# Mutating a nanobody against a DUF4224 protein

The target is a DUF4224 domain-containing protein from Luteibacter.

Target sequence: MALFLTRDELVEISDRKQRAKVAAWLTANGYRFEIAADGWPRVLRAAVEAKLMPTSGKRTIQRKEPDFSAYGTSTKAA

Starting nanobody, numbered sequentially: QVQLVETGGGLVQAGGSLRLSCATSGFTSSLIYAGWYRQAPGKERELVASISPFGRTDYADSVKGRFTISRDNAKNTISLEMNSLKPDDTAVYYCNIRDPADPDKDNWGQGTQVTVSS

This is the structural model for those sequences.
């Protein structure tokens, strides 16, 4: 549905209930985000999925593929 | 510590069904990426089905319409329902998990053998 993680999903992924602690967790774990008007982080769903995508899904290509040229093109946090 | 235990494998005739389960311990209700892989003799391990932290599923073309991956966070279980089994589905099946807090680390189970006889 939404392009960004919901508040409930942010709480769940970080195991934090406070928006400042959620943002700190995201920074510590290398996730890119922007702060929304309500003070909560905005994190793309695609960026989370891209970080978790298996690297061994295709056997014919032997290269490392951390290519995230779509949403959430973060090569490092902070 | 994370531990993964696959169950549900066995011998089944072609056209039959099996349900694999992956019991996890050391995880709670965190959003994880989970998958089932398989490896047949002489072949490389291949992704069969995956479920994203947000419930998005993906399947290898060879199993689409026959296999269903699901996750029950309350029971810490990841399941693979396998229907219309074929001899080509014969393999050791492995559960795989990636934690958003450590996304570069694959967590694997010991594997469960599925054998489909014709």
């Amino acid at each position: 549905m939404a392009l960004f993680l919901t508040r409930d999903e942010l709480v769940e992924i970080s195991d934090r209930k406070q928006r400042a602690k959620v943002a700190a967790w995201l920074t510590a774990n290398g996730y890119r985000f922007e702060i929304a008007a309500d003070g909560w982080p905005r994190v793309l769903r695609a960026a989370v999925e891209a970080k978790l995508m298996p690297t061994s899904g295709k056997r014919t290509i032997q290269r490392k593929e951390p290519d995230f040229s779509a949403y959430g093109t973060s090569t490092k946090a902070a | 510590q994370v531990q993964l235990v696959e169950t549900g494998g066995g011998l089944v005739q072609a056209g039959g069904s099996l349900r694999l389960s992956c019991a996890t311990s050391g995880f709670t209700s965190s959003l994880i990426y989970a998958g089932w892989y398989r490896q047949a003799p002489g072949k490389e391990r291949e992704l069969v089905a995956s479920i994203s932290p947000f419930g998005r599923t993906d399947y290898a073309d060879s199993v689409k319409g026959r296999f269903t991956i699901s996750r029950d966070n309350a029971k810490n279980t990841i399941s693979l329902e396998m229907n219309s089994l074929k001899p080509d589905d014969t393999a050791v099946y492995y559960c795989n998990i990636r934690d958003p807090a450590d996304p570069d680390k694959d967590n694997w189970g010991q594997g469960t053998q599925v054998t489909v006889s014709s």

All structures and outcomes here come from computational prediction rather than laboratory measurement.

## Round 1: p.Phe54Tyr + p.Asp99Ile

Problem: In the binder, CDR2 Phe54 rests against target Leu5, Glu9, Arg45, Val48 and Glu49, while CDR3 Asp99 grazes target Leu52. What happens with tyrosine and isoleucine, respectively?

Solution: The pair is predicted to be strongly beneficial and becomes the reference, the design that later rounds build on. The binder shifts, and Tyr54 hydrogen-bonds to the backbone of target Arg45. The added hydroxyl may help, but so may removing the charge at 99.

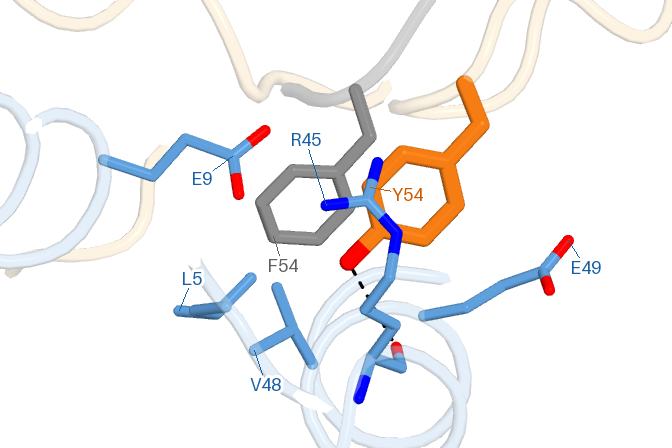
Binder p.Phe54Tyr (old side chain gray, new orange) beside target Arg45 and Glu49 (blue). Each close-up shows one of several predicted models, with close polar atoms joined by dashes; the discussion ignores those that don't recur across predictions.

## Round 2: p.Thr57Pro + p.Ile99Ser + p.Pro100Ala

Problem: Binder Thr57 has no lasting contact, Ile99 skims target Leu52, and Pro100 touches target Ile13 while its backbone hydrogen-bonds to target Tyr31. How do proline, serine and alanine fare here?

Solution: Together they are predicted to be beneficial, and all enter the reference. Local contacts persist, while a shift brings binder Ser29 against target Glu12, with a hydrogen bond, and binder Leu31 against target Leu5. Removing a rigid proline may let CDR3 settle differently, though no mutation is isolated.

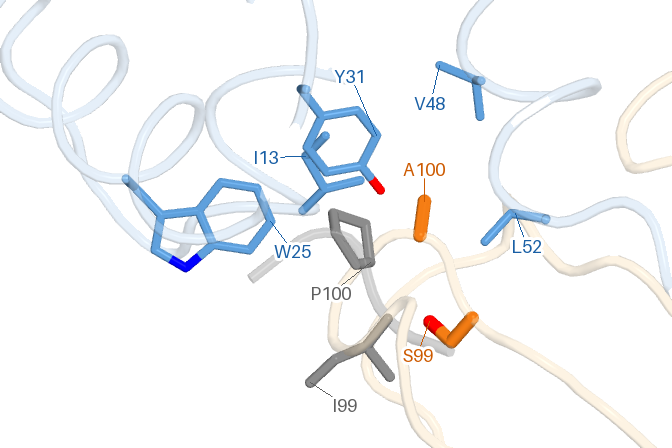
Binder p.Pro100Ala + p.Ile99Ser near target Ile13, Tyr31 and Leu52.

## Round 3: p.Tyr33Trp

Problem: CDR1 Tyr33 lies against target Glu49, Leu52, Met53 and Pro54. What does a larger ring do?

Solution: The mutation is predicted to be neutral, so the reference stands. Tryptophan keeps all those partners but Glu49, suggesting that either aromatic ring covers this hydrophobic patch.

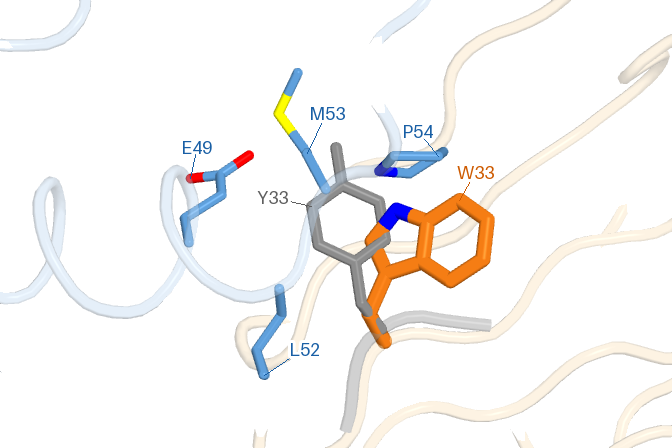
Binder p.Tyr33Trp with target Leu52, Met53 and Pro54.

## Round 4: p.Ser52Thr + p.Tyr54Leu + p.Pro103Ala

Problem: Binder Ser52 touches target Glu49, Tyr54 bonds to target Arg45, and Pro103 meets target Asn29, Tyr31 and Lys51. What follows from threonine, leucine and alanine?

Solution: This set is predicted to be strongly deleterious and is dropped. Thr52 and the Leu54 backbone hydrogen-bond to target Glu49, but the Arg45 bond disappears and Ala103 reaches only Lys51. Those losses probably outweigh the gains.

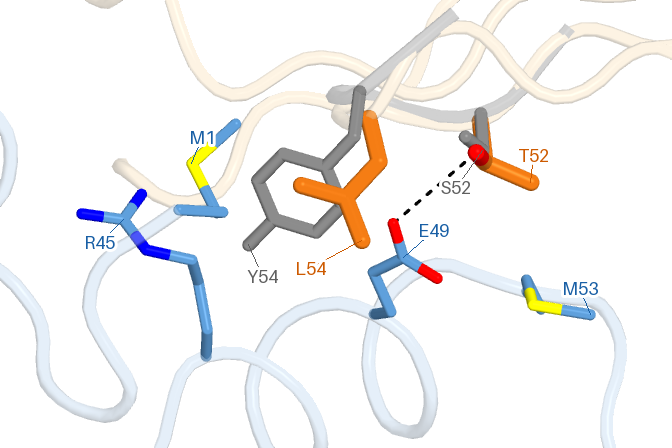
Binder p.Tyr54Leu + p.Ser52Thr near target Arg45 and Glu49, with the old binder overlaid on the new pose.

## Round 5: p.Ser30Glu + p.Arg56Glu

Problem: Binder Ser30 brushes target Glu12, and Arg56 forms a salt bridge with target Glu49. What if both become glutamate?

Solution: The change is predicted to be neutral and is not kept. The salt bridge vanishes, as does binder Ser29's hydrogen bond to target Glu12, so neither appears essential.

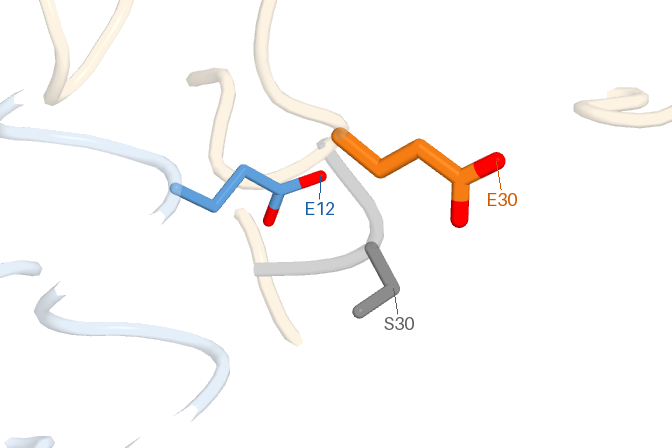
Binder p.Ser30Glu beside target Glu12.

## Round 6: p.Ser29Asn + p.Ser30Lys

Problem: Binder Ser29 hydrogen-bonds to target Glu12, which Ser30 scarcely reaches. Do asparagine and lysine alter the outcome?

Solution: They are predicted to be neutral, and both serines stay. Asn29 trades the bond for contact with target Ile13. Lys30 hardly engages Glu12, which may explain why their opposite charges bring no gain.

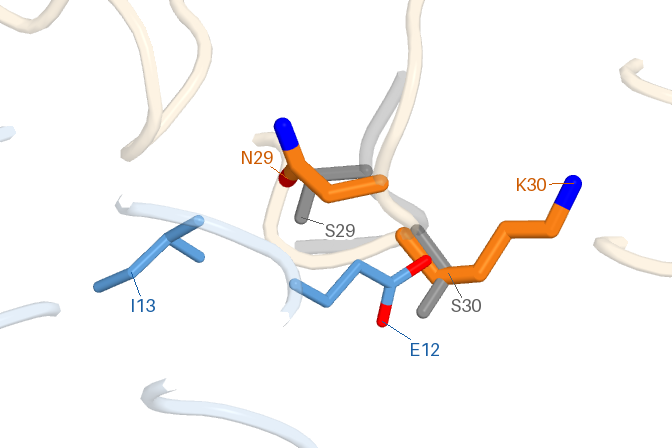
Binder p.Ser29Asn + p.Ser30Lys with target Glu12 and Ile13.

## Round 7: p.Tyr54Arg

Problem: Binder Tyr54 leans on target Arg45 and bonds to its backbone. How does arginine compare?

Solution: The swap is predicted to be neutral, leaving tyrosine in the reference. In a shifted pose, Arg54 touches target Met1 and forms a salt bridge with target Glu49, apparently replacing one polar anchor with another.

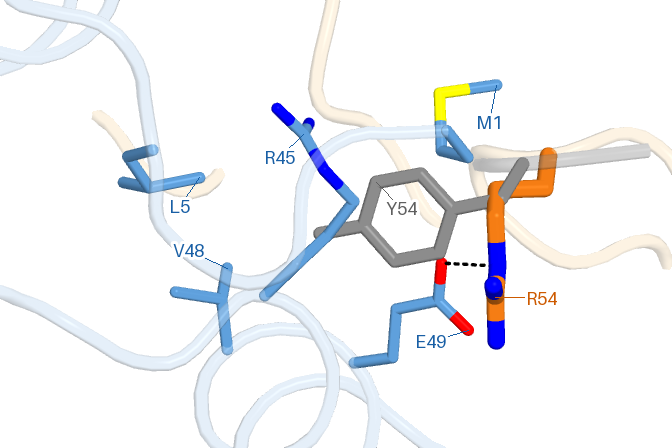
Binder p.Tyr54Arg among target Met1, Arg45 and Glu49.

## Round 8: p.Tyr54Asp + p.Ser99Leu + p.Pro103Arg

Problem: Binder Tyr54 holds target Arg45, Ser99 grazes target Leu52, and Pro103 contacts target Asn29, Tyr31 and Lys51. What do aspartate, leucine and arginine bring?

Solution: The trio is predicted to be strongly deleterious and is discarded. No reliable pose emerges, so contacts cannot explain it. One possibility is charge repulsion, between Asp54 and target Glu49 or Arg103 and target Lys51.

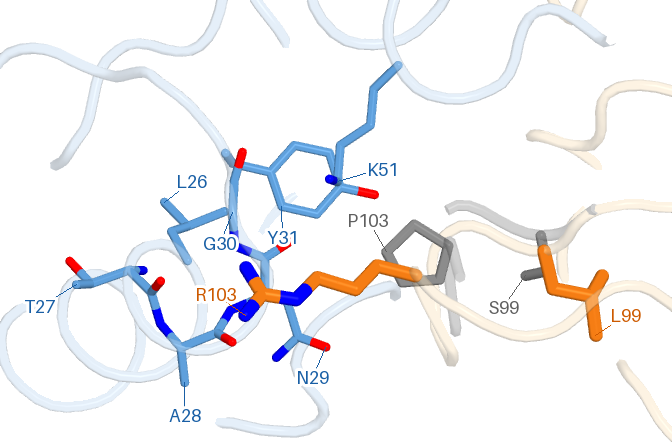
Binder p.Pro103Arg + p.Ser99Leu, laid onto the earlier pose, near target Asn29, Tyr31 and Lys51.

## Round 9: p.Tyr33Leu + p.Tyr54His

Problem: Binder Tyr33 covers target Glu49 and Leu52 through Pro54, while binder Tyr54 bonds to target Arg45. What happens with leucine and histidine?

Solution: Predicted to be deleterious, the pair is set aside. Leu33 keeps only Leu52 and Met53, His54 has no stable partner, and binder Arg56 loses its salt bridge. The smaller side chains may lack the necessary reach.

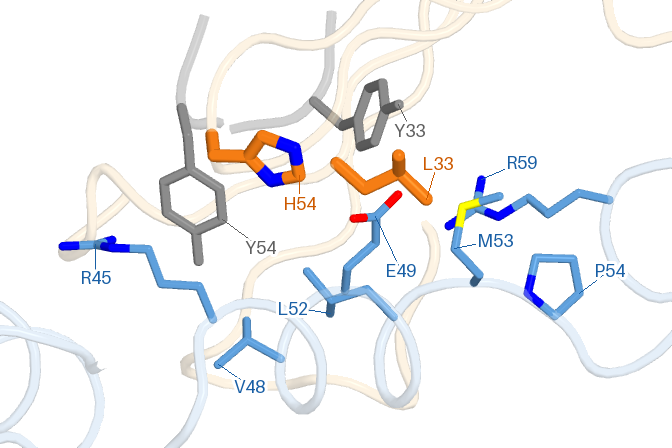
Binder p.Tyr33Leu + p.Tyr54His with target Arg45, Glu49, Leu52 and Met53.

## Round 10: p.Arg98Gln + p.Ser99Lys

Problem: CDR3 Arg98 hydrogen-bonds to the backbone of target Leu52 and Met53, and Ser99 skims that leucine. What if glutamine and lysine move the positive charge one position along?

Solution: The move is predicted to be strongly deleterious, and the reference holds. The variant cannot be placed with confidence, leaving the cause uncertain. Arginine may suit the exposed carbonyls where this target helix ends, or Lys99 may fit poorly.

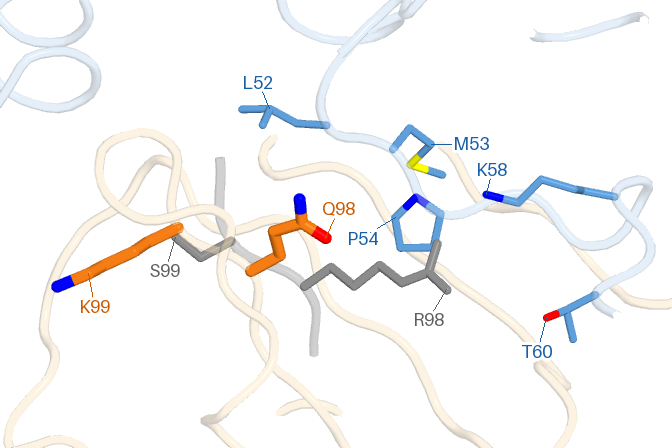
Binder p.Arg98Gln + p.Ser99Lys near target Leu52 and Met53.

## Round 11: p.Ser30Asn

Problem: Binder Ser30 makes glancing contact with target Glu12. What does asparagine do there?

Solution: It is predicted to be neutral and is not adopted. Contact remains marginal, as with glutamate and lysine, suggesting a tolerant position.

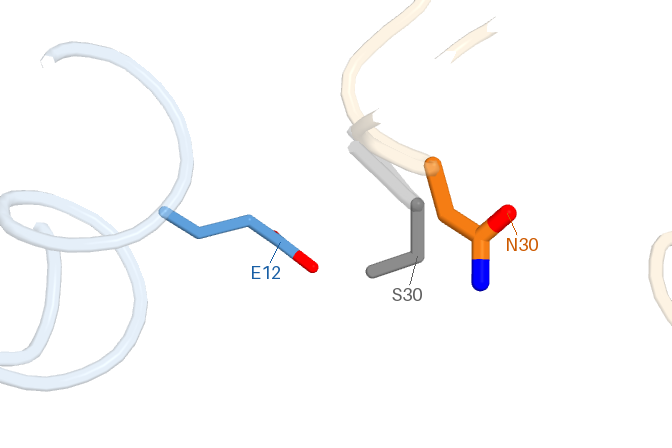
Binder p.Ser30Asn beside target Glu12.

## Round 12: p.Thr28Ser + p.Tyr54Phe + p.Ala100Pro

Problem: Binder Thr28 brushes target Glu12, Tyr54 bonds to target Arg45, and Ala100 meets target Ile13 and Tyr31. How does serine at 28 fare with the original Phe54 and Pro100?

Solution: The combination is predicted to be strongly deleterious and is dropped. Ser28 stays peripheral and Pro100 keeps alanine's partners. Phe54 touches more residues but loses the backbone bond, and the pose shifts. That bond may matter more than extra packing, though proline could also contribute.

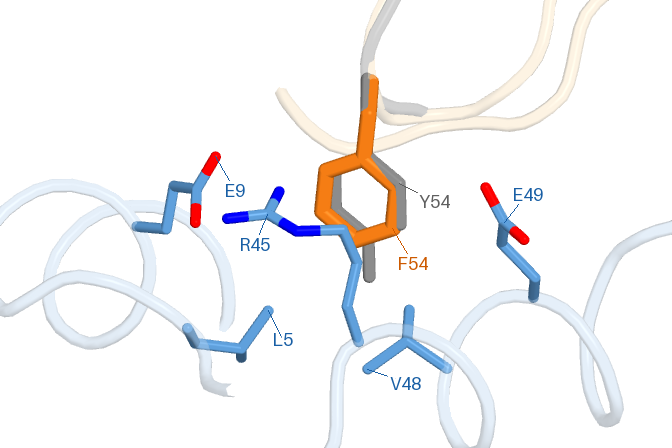
Binder p.Tyr54Phe near target Leu5, Arg45 and Glu49, with the old binder overlaid on the new pose.

## Round 13: p.Thr28Arg

Problem: CDR1 Thr28 only just reaches target Glu12. What does a long, positive side chain change?

Solution: Arginine is predicted to be beneficial and joins the reference. The pose adjusts, and Arg28 hydrogen-bonds to the backbone of target Glu12 and Ile13 while lying against target Asp15. Its length probably delivers hydrogen-bond donors to carbonyls near the helix end, where acidic neighbours suit its charge.

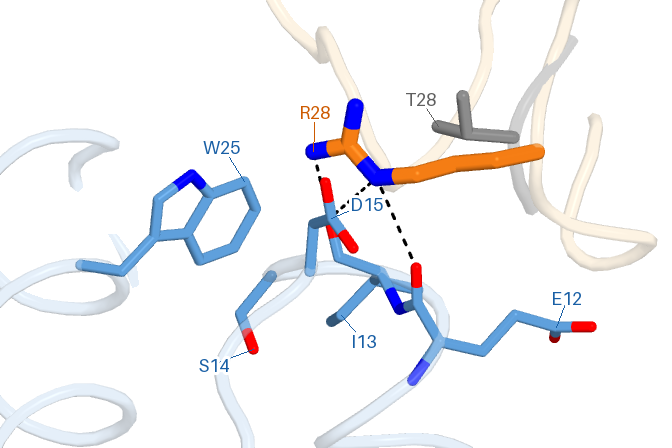
Binder p.Thr28Arg near target Glu12, Ile13 and Asp15, with the old binder overlaid on the new pose.

## Round 14: p.Pro103Ile

Problem: CDR3 Pro103 now sits against target Tyr31 and Lys51. How does isoleucine compare?

Solution: This mutation is predicted to be deleterious, so proline stays. Ile103 adds target Leu52, and binder Arg98 regains bonds to the target backbone that the reference now lacks. These gains do not explain the result; proline may instead maintain a useful loop shape.

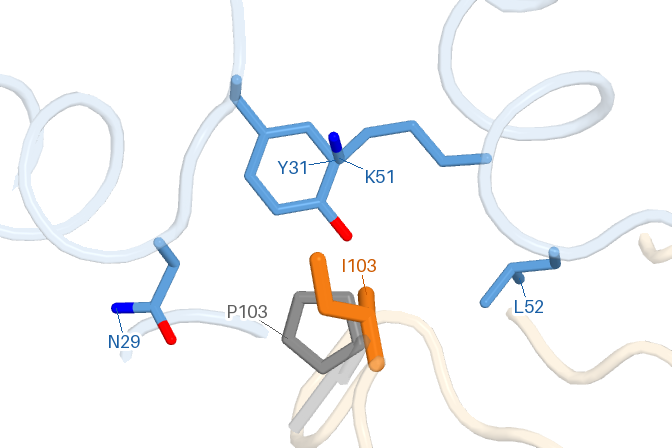
Binder p.Pro103Ile with target Tyr31, Lys51 and Leu52.

## Round 15: p.Tyr54Phe + p.Ala100Pro + p.Pro103Ala

Problem: Binder Tyr54 contacts target Met1 and Arg45, Ala100 meets target Ile13 and Tyr31, and Pro103 touches target Tyr31 and Lys51. What follows from phenylalanine, proline and alanine?

Solution: The set is predicted to be strongly deleterious and is not retained. Phe54 lacks the Arg45 bond, Pro100 adds target Leu52, and Ala103 loses Tyr31. Binder Arg28 also loses its contacts as the pose shifts, suggesting that these mutations disturb a separate loop.

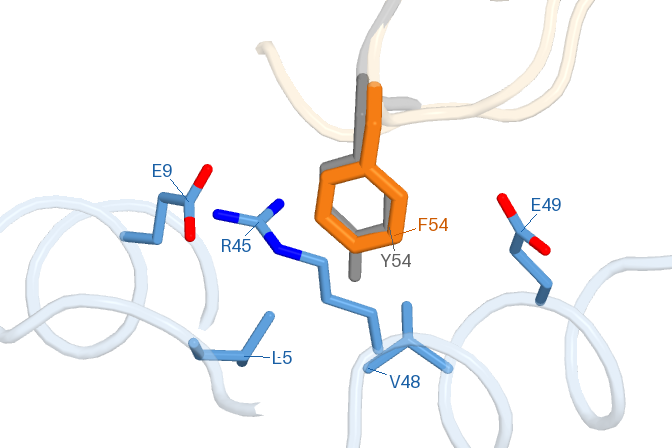
Binder p.Tyr54Phe near target Arg45, Val48 and Glu49, with the old binder overlaid on the new pose.

## Round 16: p.Arg28Tyr + p.Ser29Asp + p.Pro103Ile

Problem: Binder Arg28 bonds to target Glu12 and Ile13, Ser29 also bonds to Glu12, and Pro103 touches target Tyr31 and Lys51. What do tyrosine, aspartate and isoleucine do?

Solution: They are predicted to be strongly deleterious, leaving the reference unchanged. Tyr28 loses the backbone bonds, Asp29 lies against the like-charged Glu12, and Ile103 again adds target Leu52. Since isoleucine alone costs less, the CDR1 pair probably deepens the loss.

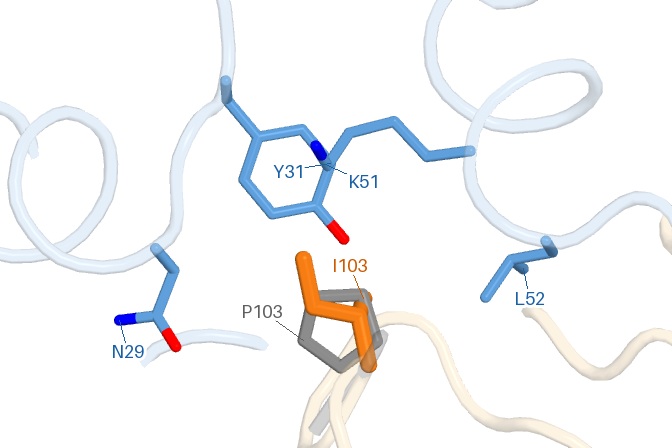
Binder p.Pro103Ile beside target Tyr31, Lys51 and Leu52.

## What this target wants from a binder

The best design comes from round 13 and is predicted to improve greatly on the start. It carries p.Thr28Arg + p.Phe54Tyr + p.Thr57Pro + p.Asp99Ser + p.Pro100Ala.

Final sequence: QVQLVETGGGLVQAGGSLRLSCATSGFRSSLIYAGWYRQAPGKERELVASISPYGRPDYADSVKGRFTISRDNAKNTISLEMNSLKPDDTAVYYCNIRSAADPDKDNWGQGTQVTVSS

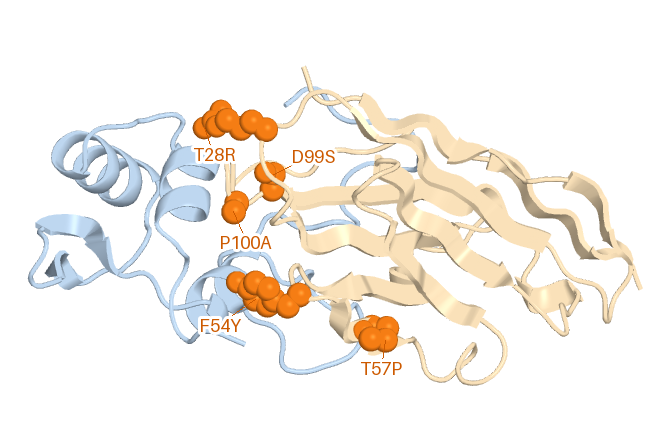
The final complex, with the target pale blue, the binder pale orange and mutated side chains as orange spheres.

The predictions favor long side chains that make polar contacts: arginine at binder position 28 for the backbone of target Glu12 and Ile13, and at 54 either tyrosine for target Arg45 or arginine for target Glu49. They also favor a large aromatic at binder 33, covering target Leu52 through Pro54. In CDR3 they favor Pro103 against target Tyr31 and Lys51, along with Arg98 and small residues at 99 and 100, although those three positions change only in combinations.

Binder position 30 accepts varied polar residues, and Arg56's salt bridge seems dispensable. The predictions discourage isoleucine at 103 and, on the evidence of combined mutations only, phenylalanine, leucine, histidine or aspartate at 54. Extra contacts alone do not signal a better design.